# Antibody substitutions against a Microbacterium cupin

The target is a cupin type-2 domain-containing protein from an unclassified Microbacterium, possibly a single domain of it.

Target sequence: MTTDSSRLIAAGTRDLEEQNPFREGRIAPAKAMDGPGFKLRHLAFDAGVVMREHSAPVPLLLHVASGRVLLRIDDAEHELLPGAVFYIAPKVPHEVEASEPSRLLLTLIG

Starting antibody Fv, numbered sequentially along each chain: VH: DVQLQESGPSLVKPSQTLSLTCSVTGDSTSDGFWSWIRKFPGNRLEYMGYVLIFDQTGYNPSLKSRISITRDTSKNQYYLDLNSVTTEDTATYYCANEDGEYWGQGTLVTVSA VL: DIVLTQSPATLSVTPGNSVSLSCRASQSVSNTLHWYQQKSHESPRLLIKFASQSLSGIPSRFSGSGSGTDFTLSINSVETEDFGMYFCQQDYSAIDTFGGGTKLEIK

Predicted starting complex, target first:
């Protein structure tokens, strides 16, 4: 948890690439920030990588910073492109697949 | 500050399951990247595997059929289970965090009849 | 598996002199190569991440360079507390691997 009044995490996608390079065939995680009442996580997916079905115990905002992912939730599939933001309620199962190298920013609230 | 500490048996018999616990303070195991590494006699290090956010795991292929890494966020602990051990699994076992900046002190596990 | 070959296996040096340790990867790991120090009876200590990024609390005499397959850890003006084992690690591929280590010892 930081005591700073403000903090630049990344000025743009180039910073994200430098902070968390893609790893071959896997998800590369990075702790972007632990803040008061929230956690921001950066997940870098290589092409074809799947984050198999899971849920979070807290509200989740999923933001696509780059690439393209398929979000499977509530028996539906959503194609999410850069700039997409998706809200997922606590304990709702979902799965994420990267169709190309993709970067997600996840905000866990609570 | 983040601290990690390994605990578990120091002696395990062949064919049994080696079970270790990593207790974490100063950070939450619910997310991030939490790993197990071992050091064999002769200073060879082997990365065993990890658990990350939402219980996603990755395992060293040489151990894939024998290894399981799990966690209990209510206790802020994560675990190593290595099945069907042999004397070749004798090593010092370490837990470590995402960036490798924090490691436990290591625990020597001897596999012997 | 990506094999990391460290050389030399042992490096003897007089304190005050500078040294370079080599790590060569069997295939490109881009810049996802990290350096650790391990002294007797201690846990590994991260010195350099992403080939060349320094860390808070690590003496500035440690520096790293390289990318792809050839990497170097440099120690300017070696001090007595620097003696011990040095390992490189890659986390580019699906599973991390470590080099065999270089032992830095007093000449």
């Amino acid at each position: 948890m930081t005591t700073d009044s403000s903090r630049l995490i990344a000025a743009g996608t180039r910073d994200l690439e430098e902070q968390n390079p893609f790893r071959e065939g896997r998800i590369a995680p990075a702790k972007a920030m632990d803040g008061p009442g929230f956690k921001l996580r950066h997940l870098a997916f290589d092409a074809g990588v799947v984050m198999r079905e899971h849920s979070a115990p807290v509200p989740l905002l999923l933001h696509v910073a780059s690439g393209r992912v398929l979000l499977r939730i509530d028996d539906a599939e959503h194609e999410l492109l850069p700039g997409a933001v998706f809200y997922i309620a606590p304990k709702v199962p979902h799965e994420v697949e990267a169709s190309e190298p993709s970067r997600l920013l996840l905000t866990l609230i609570g | 500050d983040v601290q990690l500490q390994e605990s578990g048996p120091s002696l395990v018999k062949p064919s049994q399951t080696l079970s270790l616990t990593c207790s974490v303070t100063g950070d939450s195991t619910s997310d991030g990247f939490w790993s197990w590494i071992r050091k064999f006699p002769g200073n060879r290090l082997e990365y065993m595997g990890y658990v990350l956010i939402f219980d996603q795991t990755g395992y060293n292929p040489s151990l894939k059929s024998r290894i399981s890494i799990t966690r209990d966020t209510s206790k802020n602990q994560y675990y190593l289970d290595l099945n069907s051990v042999t004397t070749e699994d004798t090593a010092t076992y370490y837990c470590a965090n995402e960036d490798g900046e924090y490691w436990g002190q290591g625990t020597l596990v001897t596999v012997s009849a | 598996d990506i094999v990391l070959t460290q050389s030399p296996a042992t490096l003897s040096v007089t304190p005050g002199n500078s040294v370079s340790l080599s790590c060569r990867a069997s295939q490109s790991v881009s810049n996802t190569l990290h350096w650790y120090q391990q002294k007797s009876h201690e846990s590994p200590r991260l010195l350099i991440k992403f080939a060349s990024q320094s860390l808070s609390g690590i003496p500035s005499r440690f520096s790293g360079s390289g990318s792809g397959t050839d990497f170097t850890l440099s120690i300017n003006s070696v001090e007595t507390e620097d003696f011990g084992m040095y390992f490189c690690q890659q986390d580019y591929s699906a599973i991390d691997t470590f080099g065999g280590g270089t032992k830095l010892e007093i000449k």

Every structure and binding effect described here is a computational prediction rather than a measurement.

## Light F50→D

There is reason to expect that light F50→D makes binding neither stronger nor weaker. In CDR-L2, the phenylalanine rests against target P21 and R23, whereas aspartate finds no lasting partner. The ring's contacts appear dispensable, and the starting design remains the parent.

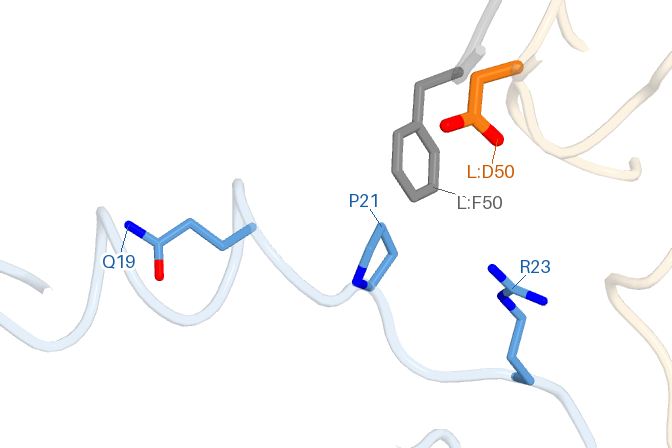
Light F50→D near target Q19, P21 and R23, with the old side chain gray, the new one orange and target residues blue. Here and below, any dashes link polar atoms that lie close in one sampled model; only those that persist from model to model count as bonds in the text.

## Light Y92→Q

Consider light Y92→Q, which is predicted to improve binding. This CDR-L3 position keeps its backbone hydrogen bond with target E24 but loses the ring's contact with that residue. Heavy E98 also loses a hydrogen bond to the backbone of target A30. These losses do not explain the gain. The variant becomes the parent.

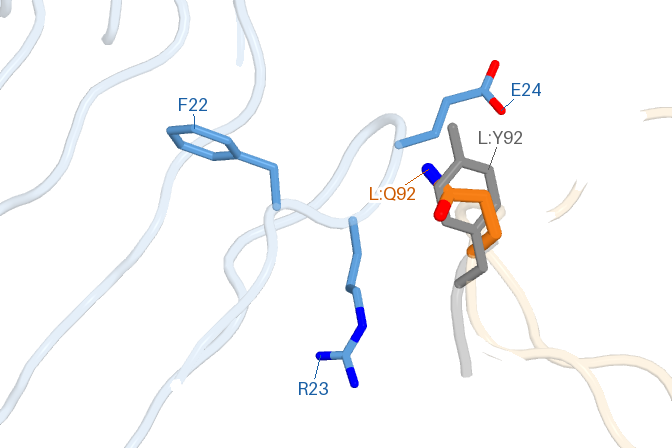
Light Y92→Q beside target F22, R23 and E24.

## Heavy L52→F

With heavy L52→F, predicted binding goes down. Leucine in CDR-H2 only grazes target I27 and P29, while phenylalanine presses against both and reaches target M51. Neighboring heavy I53, however, loses contact with target L43. The larger ring may gain its contacts by displacing the loop, and leucine stays.

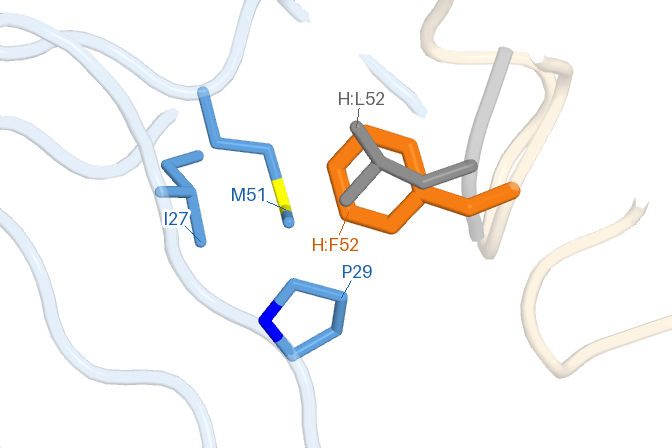
Heavy L52→F with target I27, P29 and M51.

## Light D96→E

Light D96→E can be expected to leave binding about the same. Either acid in CDR-L3 forms a salt bridge with target R26, so the extra methylene seems tolerated, although light S93 loses its backbone hydrogen bond to that arginine. The parent keeps aspartate.

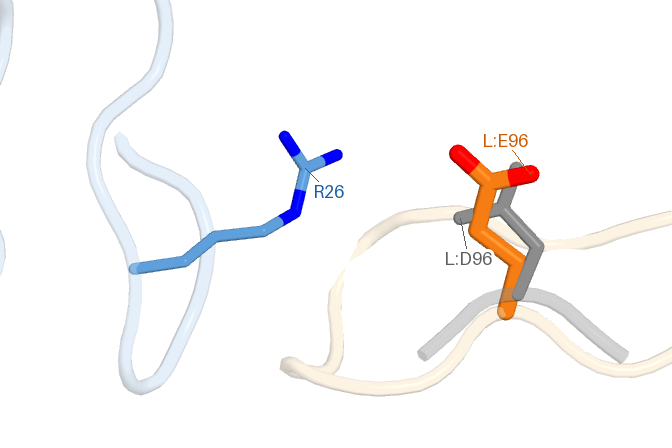
Light D96→E beside target R26.

## Light D91→T

Consider light D91→T, which tends to leave modelled binding alone. Aspartate in CDR-L3 forms a salt bridge with target R23 and backbone hydrogen bonds to target R23 and R26. Threonine lies against R23 and keeps only the backbone bond to it, while neighboring hydrogen bonds rearrange. The charge appears unnecessary here, but the substitution is not retained.

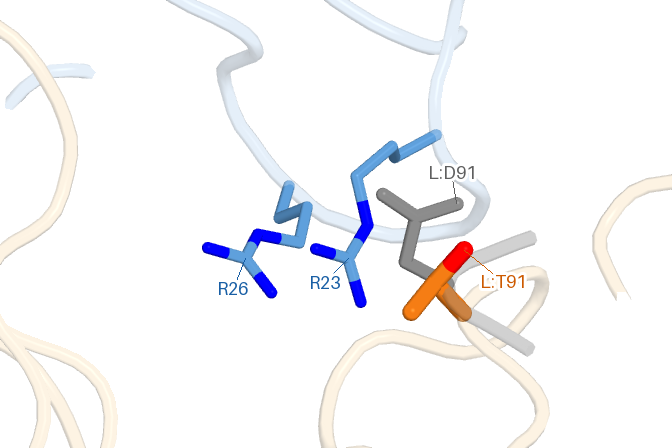
Light D91→T with target R23 and R26.

## Heavy G32→K

What happens to predicted binding with heavy G32→K is that it falls sharply. Glycine in CDR-H1 has no steady contact, and lysine merely brushes target P29. Meanwhile heavy D27 loses its salt bridge with target K31, and heavy D31 comes close to the like-charged target D34. A long, positive side chain probably disturbs this acidic loop, which may also need glycine's backbone freedom. Glycine stays.

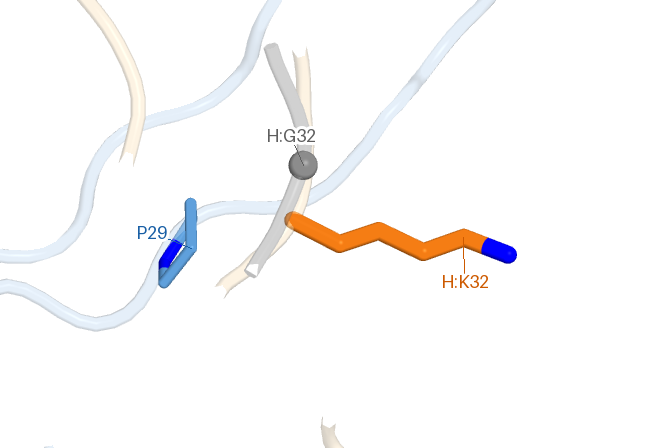
Heavy G32→K near target P29.

## Light F50→Y

There is reason to expect little change in binding from light F50→Y. Tyrosine preserves the ring's contact with target P21 and adds a hydrogen bond to target R23. Together with the aspartate variant, this suggests that the position contributes little. The parent is unchanged.

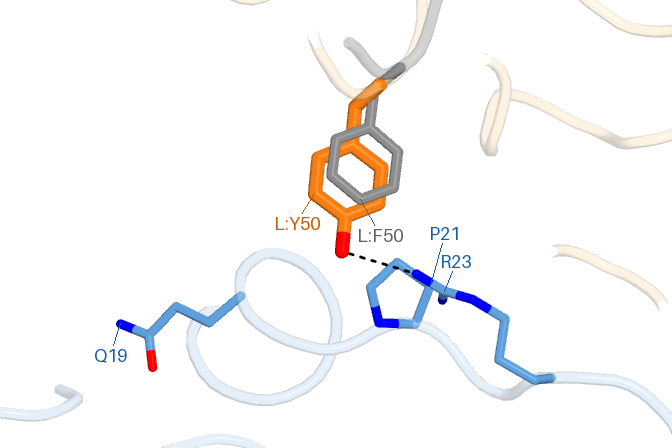
Light F50→Y near target Q19, P21 and R23.

## Heavy F33→E

Take heavy F33→E, which improves computed binding. Phenylalanine in CDR-H1 lies against target P29, whereas glutamate forms salt bridges with target R23 and R26. Heavy D31 gains a bridge with target K31, and light D91 gives up its own with R23. A carboxylate that serves both arginines is plausibly worth more than the lost nonpolar contact. This variant is the new parent.

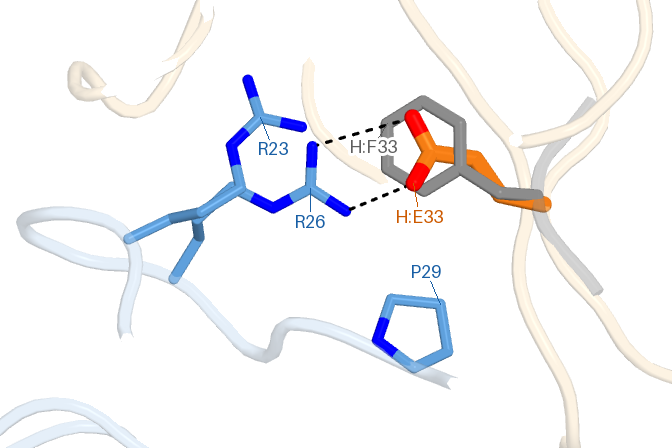
Heavy F33→E with target R23, R26 and P29.

## Heavy D31→Q

Under heavy D31→Q, predicted binding goes down. The CDR-H1 aspartate forms salt bridges with target K31, K39 and R41, but glutamine offers only a hydrogen bond to R41. Heavy D27 also loses its bridge with target K31. This basic patch seems to need a negative charge, which a neutral amide cannot supply. Aspartate stays.

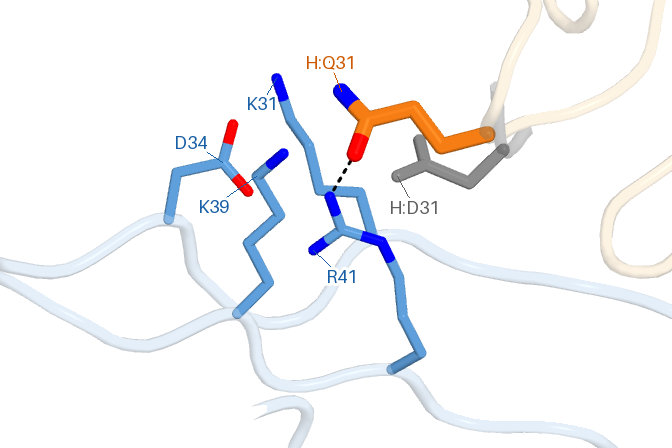
Heavy D31→Q among target K31, D34, K39 and R41.

## Light S93→T

Light S93→T is expected to make binding neither stronger nor weaker. Serine in CDR-L3 makes a backbone hydrogen bond to target R23, while threonine only skims target R23, E24 and R26. Light Q92 settles against E24, perhaps compensating. The parent keeps serine.

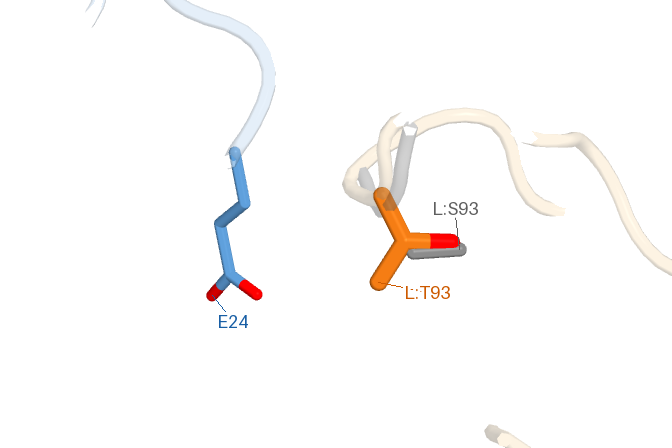
Light S93→T beside target E24.

## Heavy E98→D

Consider heavy E98→D, which leaves predicted binding much as it is. Glutamate in CDR-H3 now makes only glancing contact with target P29 and A30, and the shorter aspartate makes no steady contact. There is apparently little to lose, and the substitution is not carried forward.

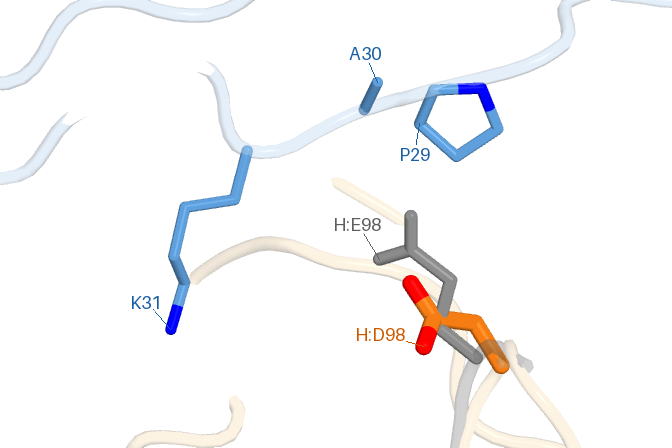
Heavy E98→D near target P29, A30 and K31.

## Heavy Y50→F, heavy F54→E and light S93→V

When heavy Y50→F, heavy F54→E and light S93→V are combined, predicted binding drops steeply. In the parent's CDR-H2, Y50 lies against target R26, and F54 nestles among target M51, H54, A56, L106 and L108. Light S93 bonds through its backbone to target R23. The variant cannot be placed reliably on the target, so its contacts are unknown. A charge in the largely nonpolar site of heavy F54 is a likely cause, but no substitution is isolated. None is kept.

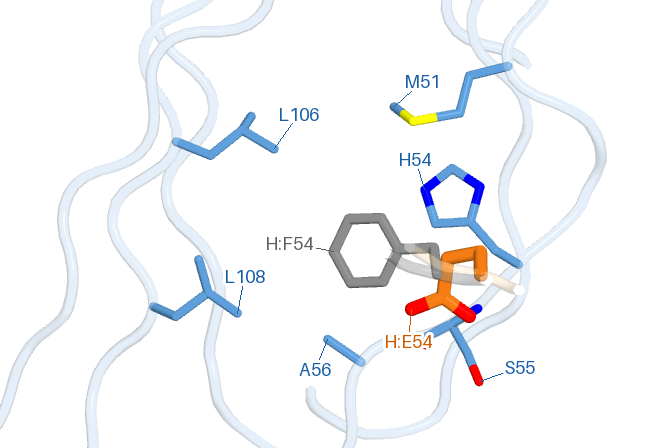
Heavy F54→E, laid onto the parent's pose, among target M51, H54, S55, A56, L106 and L108.

## Heavy E33→A, heavy L52→F and light Q92→Y

There is reason to expect that heavy E33→A, heavy L52→F and light Q92→Y together make binding much weaker. Alanine forfeits the salt bridges with target R23 and R26 and scarcely reaches target P29. Phenylalanine again extends to target M51, and tyrosine again leans on target E24. Earlier steps disfavor the latter two residues and favor the glutamate, so all three substitutions may contribute. The parent stands.

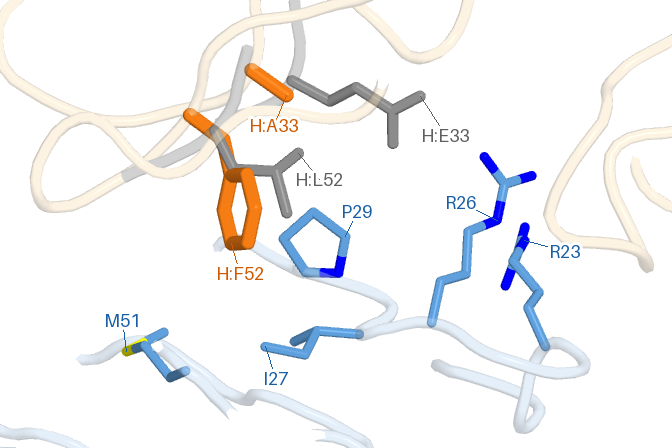
Heavy L52→F and E33→A with target R23, R26, I27, P29 and M51.

## Heavy E33→L, heavy F54→N and light D96→E

Consider heavy E33→L, heavy F54→N and light D96→E, which together worsen predicted binding. Leucine trades both arginine bridges for contact with target P29. Asparagine still touches target H54 and hydrogen-bonds to the backbone of target R52, but loses the ring's nonpolar partners. Light D96 bridges to target R23 in this parent, whereas glutamate only grazes target R26. The heavy-chain substitutions are the likelier causes, since light D96→E alone is neutral in an earlier parent. All three are dropped.

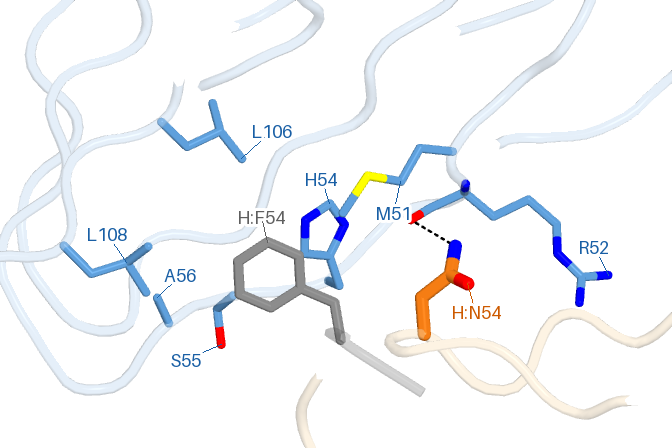
Heavy F54→N among target M51, R52, H54, S55, A56, L106 and L108.

## Heavy L52→I, light S30→K and light D91→S

What happens to predicted binding with heavy L52→I, light S30→K and light D91→S is that it goes up. Isoleucine rests against target I27 and P29, as leucine does in this parent. Neither serine nor lysine at light 30, in CDR-L1, has a steady partner. Serine at light 91 keeps the backbone hydrogen bond to target R23 but no longer lies against it. The contacts do not explain the gain, and no single substitution can be credited. All three pass into the new parent.

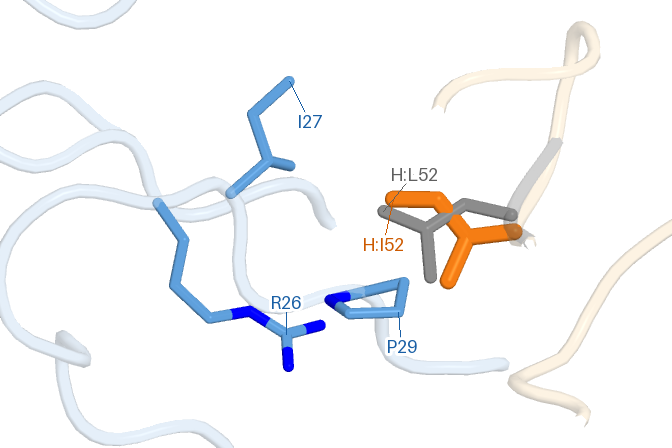
Heavy L52→I with target R26, I27 and P29.

## Heavy Y50→L

Heavy Y50→L can be expected to weaken binding. Tyrosine both lies against target R26 and hydrogen-bonds to it, while leucine keeps only the close contact. An aromatic face and a hydroxyl probably suit arginine better than an aliphatic chain does, though this step cannot separate their roles. Tyrosine stays.

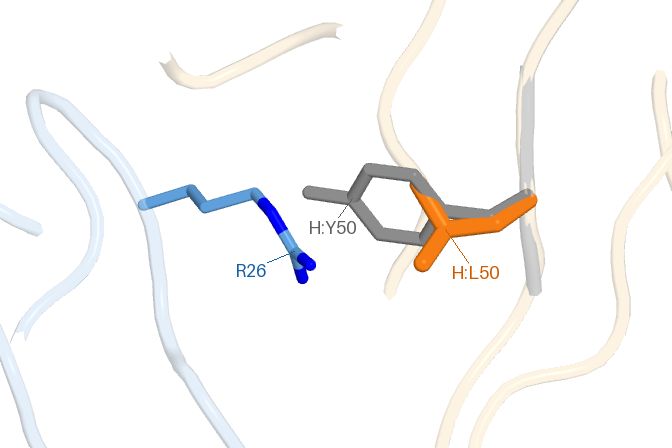
Heavy Y50→L beside target R26.

## The resulting design

The best design carries heavy F33→E and L52→I with light S30→K, D91→S and Y92→Q. It is predicted to bind far better than the starting antibody, and its interface is modelled with confidence.

Final sequence: VH: DVQLQESGPSLVKPSQTLSLTCSVTGDSTSDGEWSWIRKFPGNRLEYMGYVIIFDQTGYNPSLKSRISITRDTSKNQYYLDLNSVTTEDTATYYCANEDGEYWGQGTLVTVSA VL: DIVLTQSPATLSVTPGNSVSLSCRASQSVKNTLHWYQQKSHESPRLLIKFASQSLSGIPSRFSGSGSGTDFTLSINSVETEDFGMYFCQQSQSAIDTFGGGTKLEIK

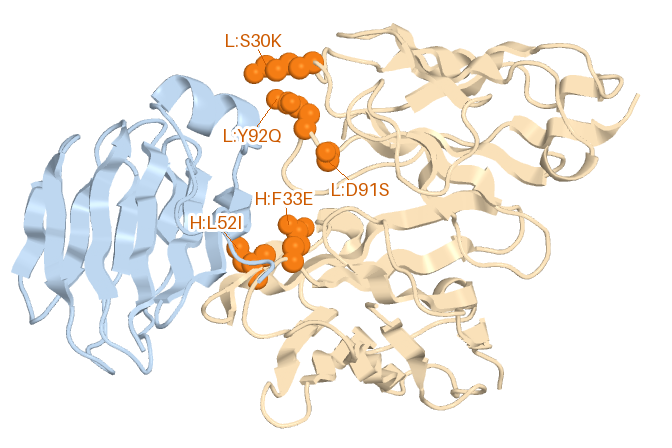
The final complex, with the target pale blue, the binder pale orange and side chains that differ from the start as orange spheres.

## What the target wants from a binder

The predictions favor acids facing the target's basic residues: glutamate at heavy 33 for target R23 and R26, and aspartate at heavy 31 for the patch around target R41. Heavy D27 and light D96 supply further salt bridges, and tyrosine at heavy 50 suits target R26.

On the nonpolar surface, they favor an aliphatic residue at heavy 52 against target I27 and P29, with heavy I53 against target L43. Phenylalanine appears to suit heavy 54, beside target M51, L106 and L108, although it is replaced only in combinations.

Light 91 to 94 hold target R23 and E24 largely through backbone hydrogen bonds. Glutamine is preferred to tyrosine at light 92, while light 50, 91 and 93 and heavy 98 tolerate the single substitutions tried.

The predictions disfavor removing the charge at heavy 31 or 33, replacing heavy G32 with lysine, putting phenylalanine at heavy 52 or leucine at heavy 50, and, less certainly, making heavy 54 polar or charged.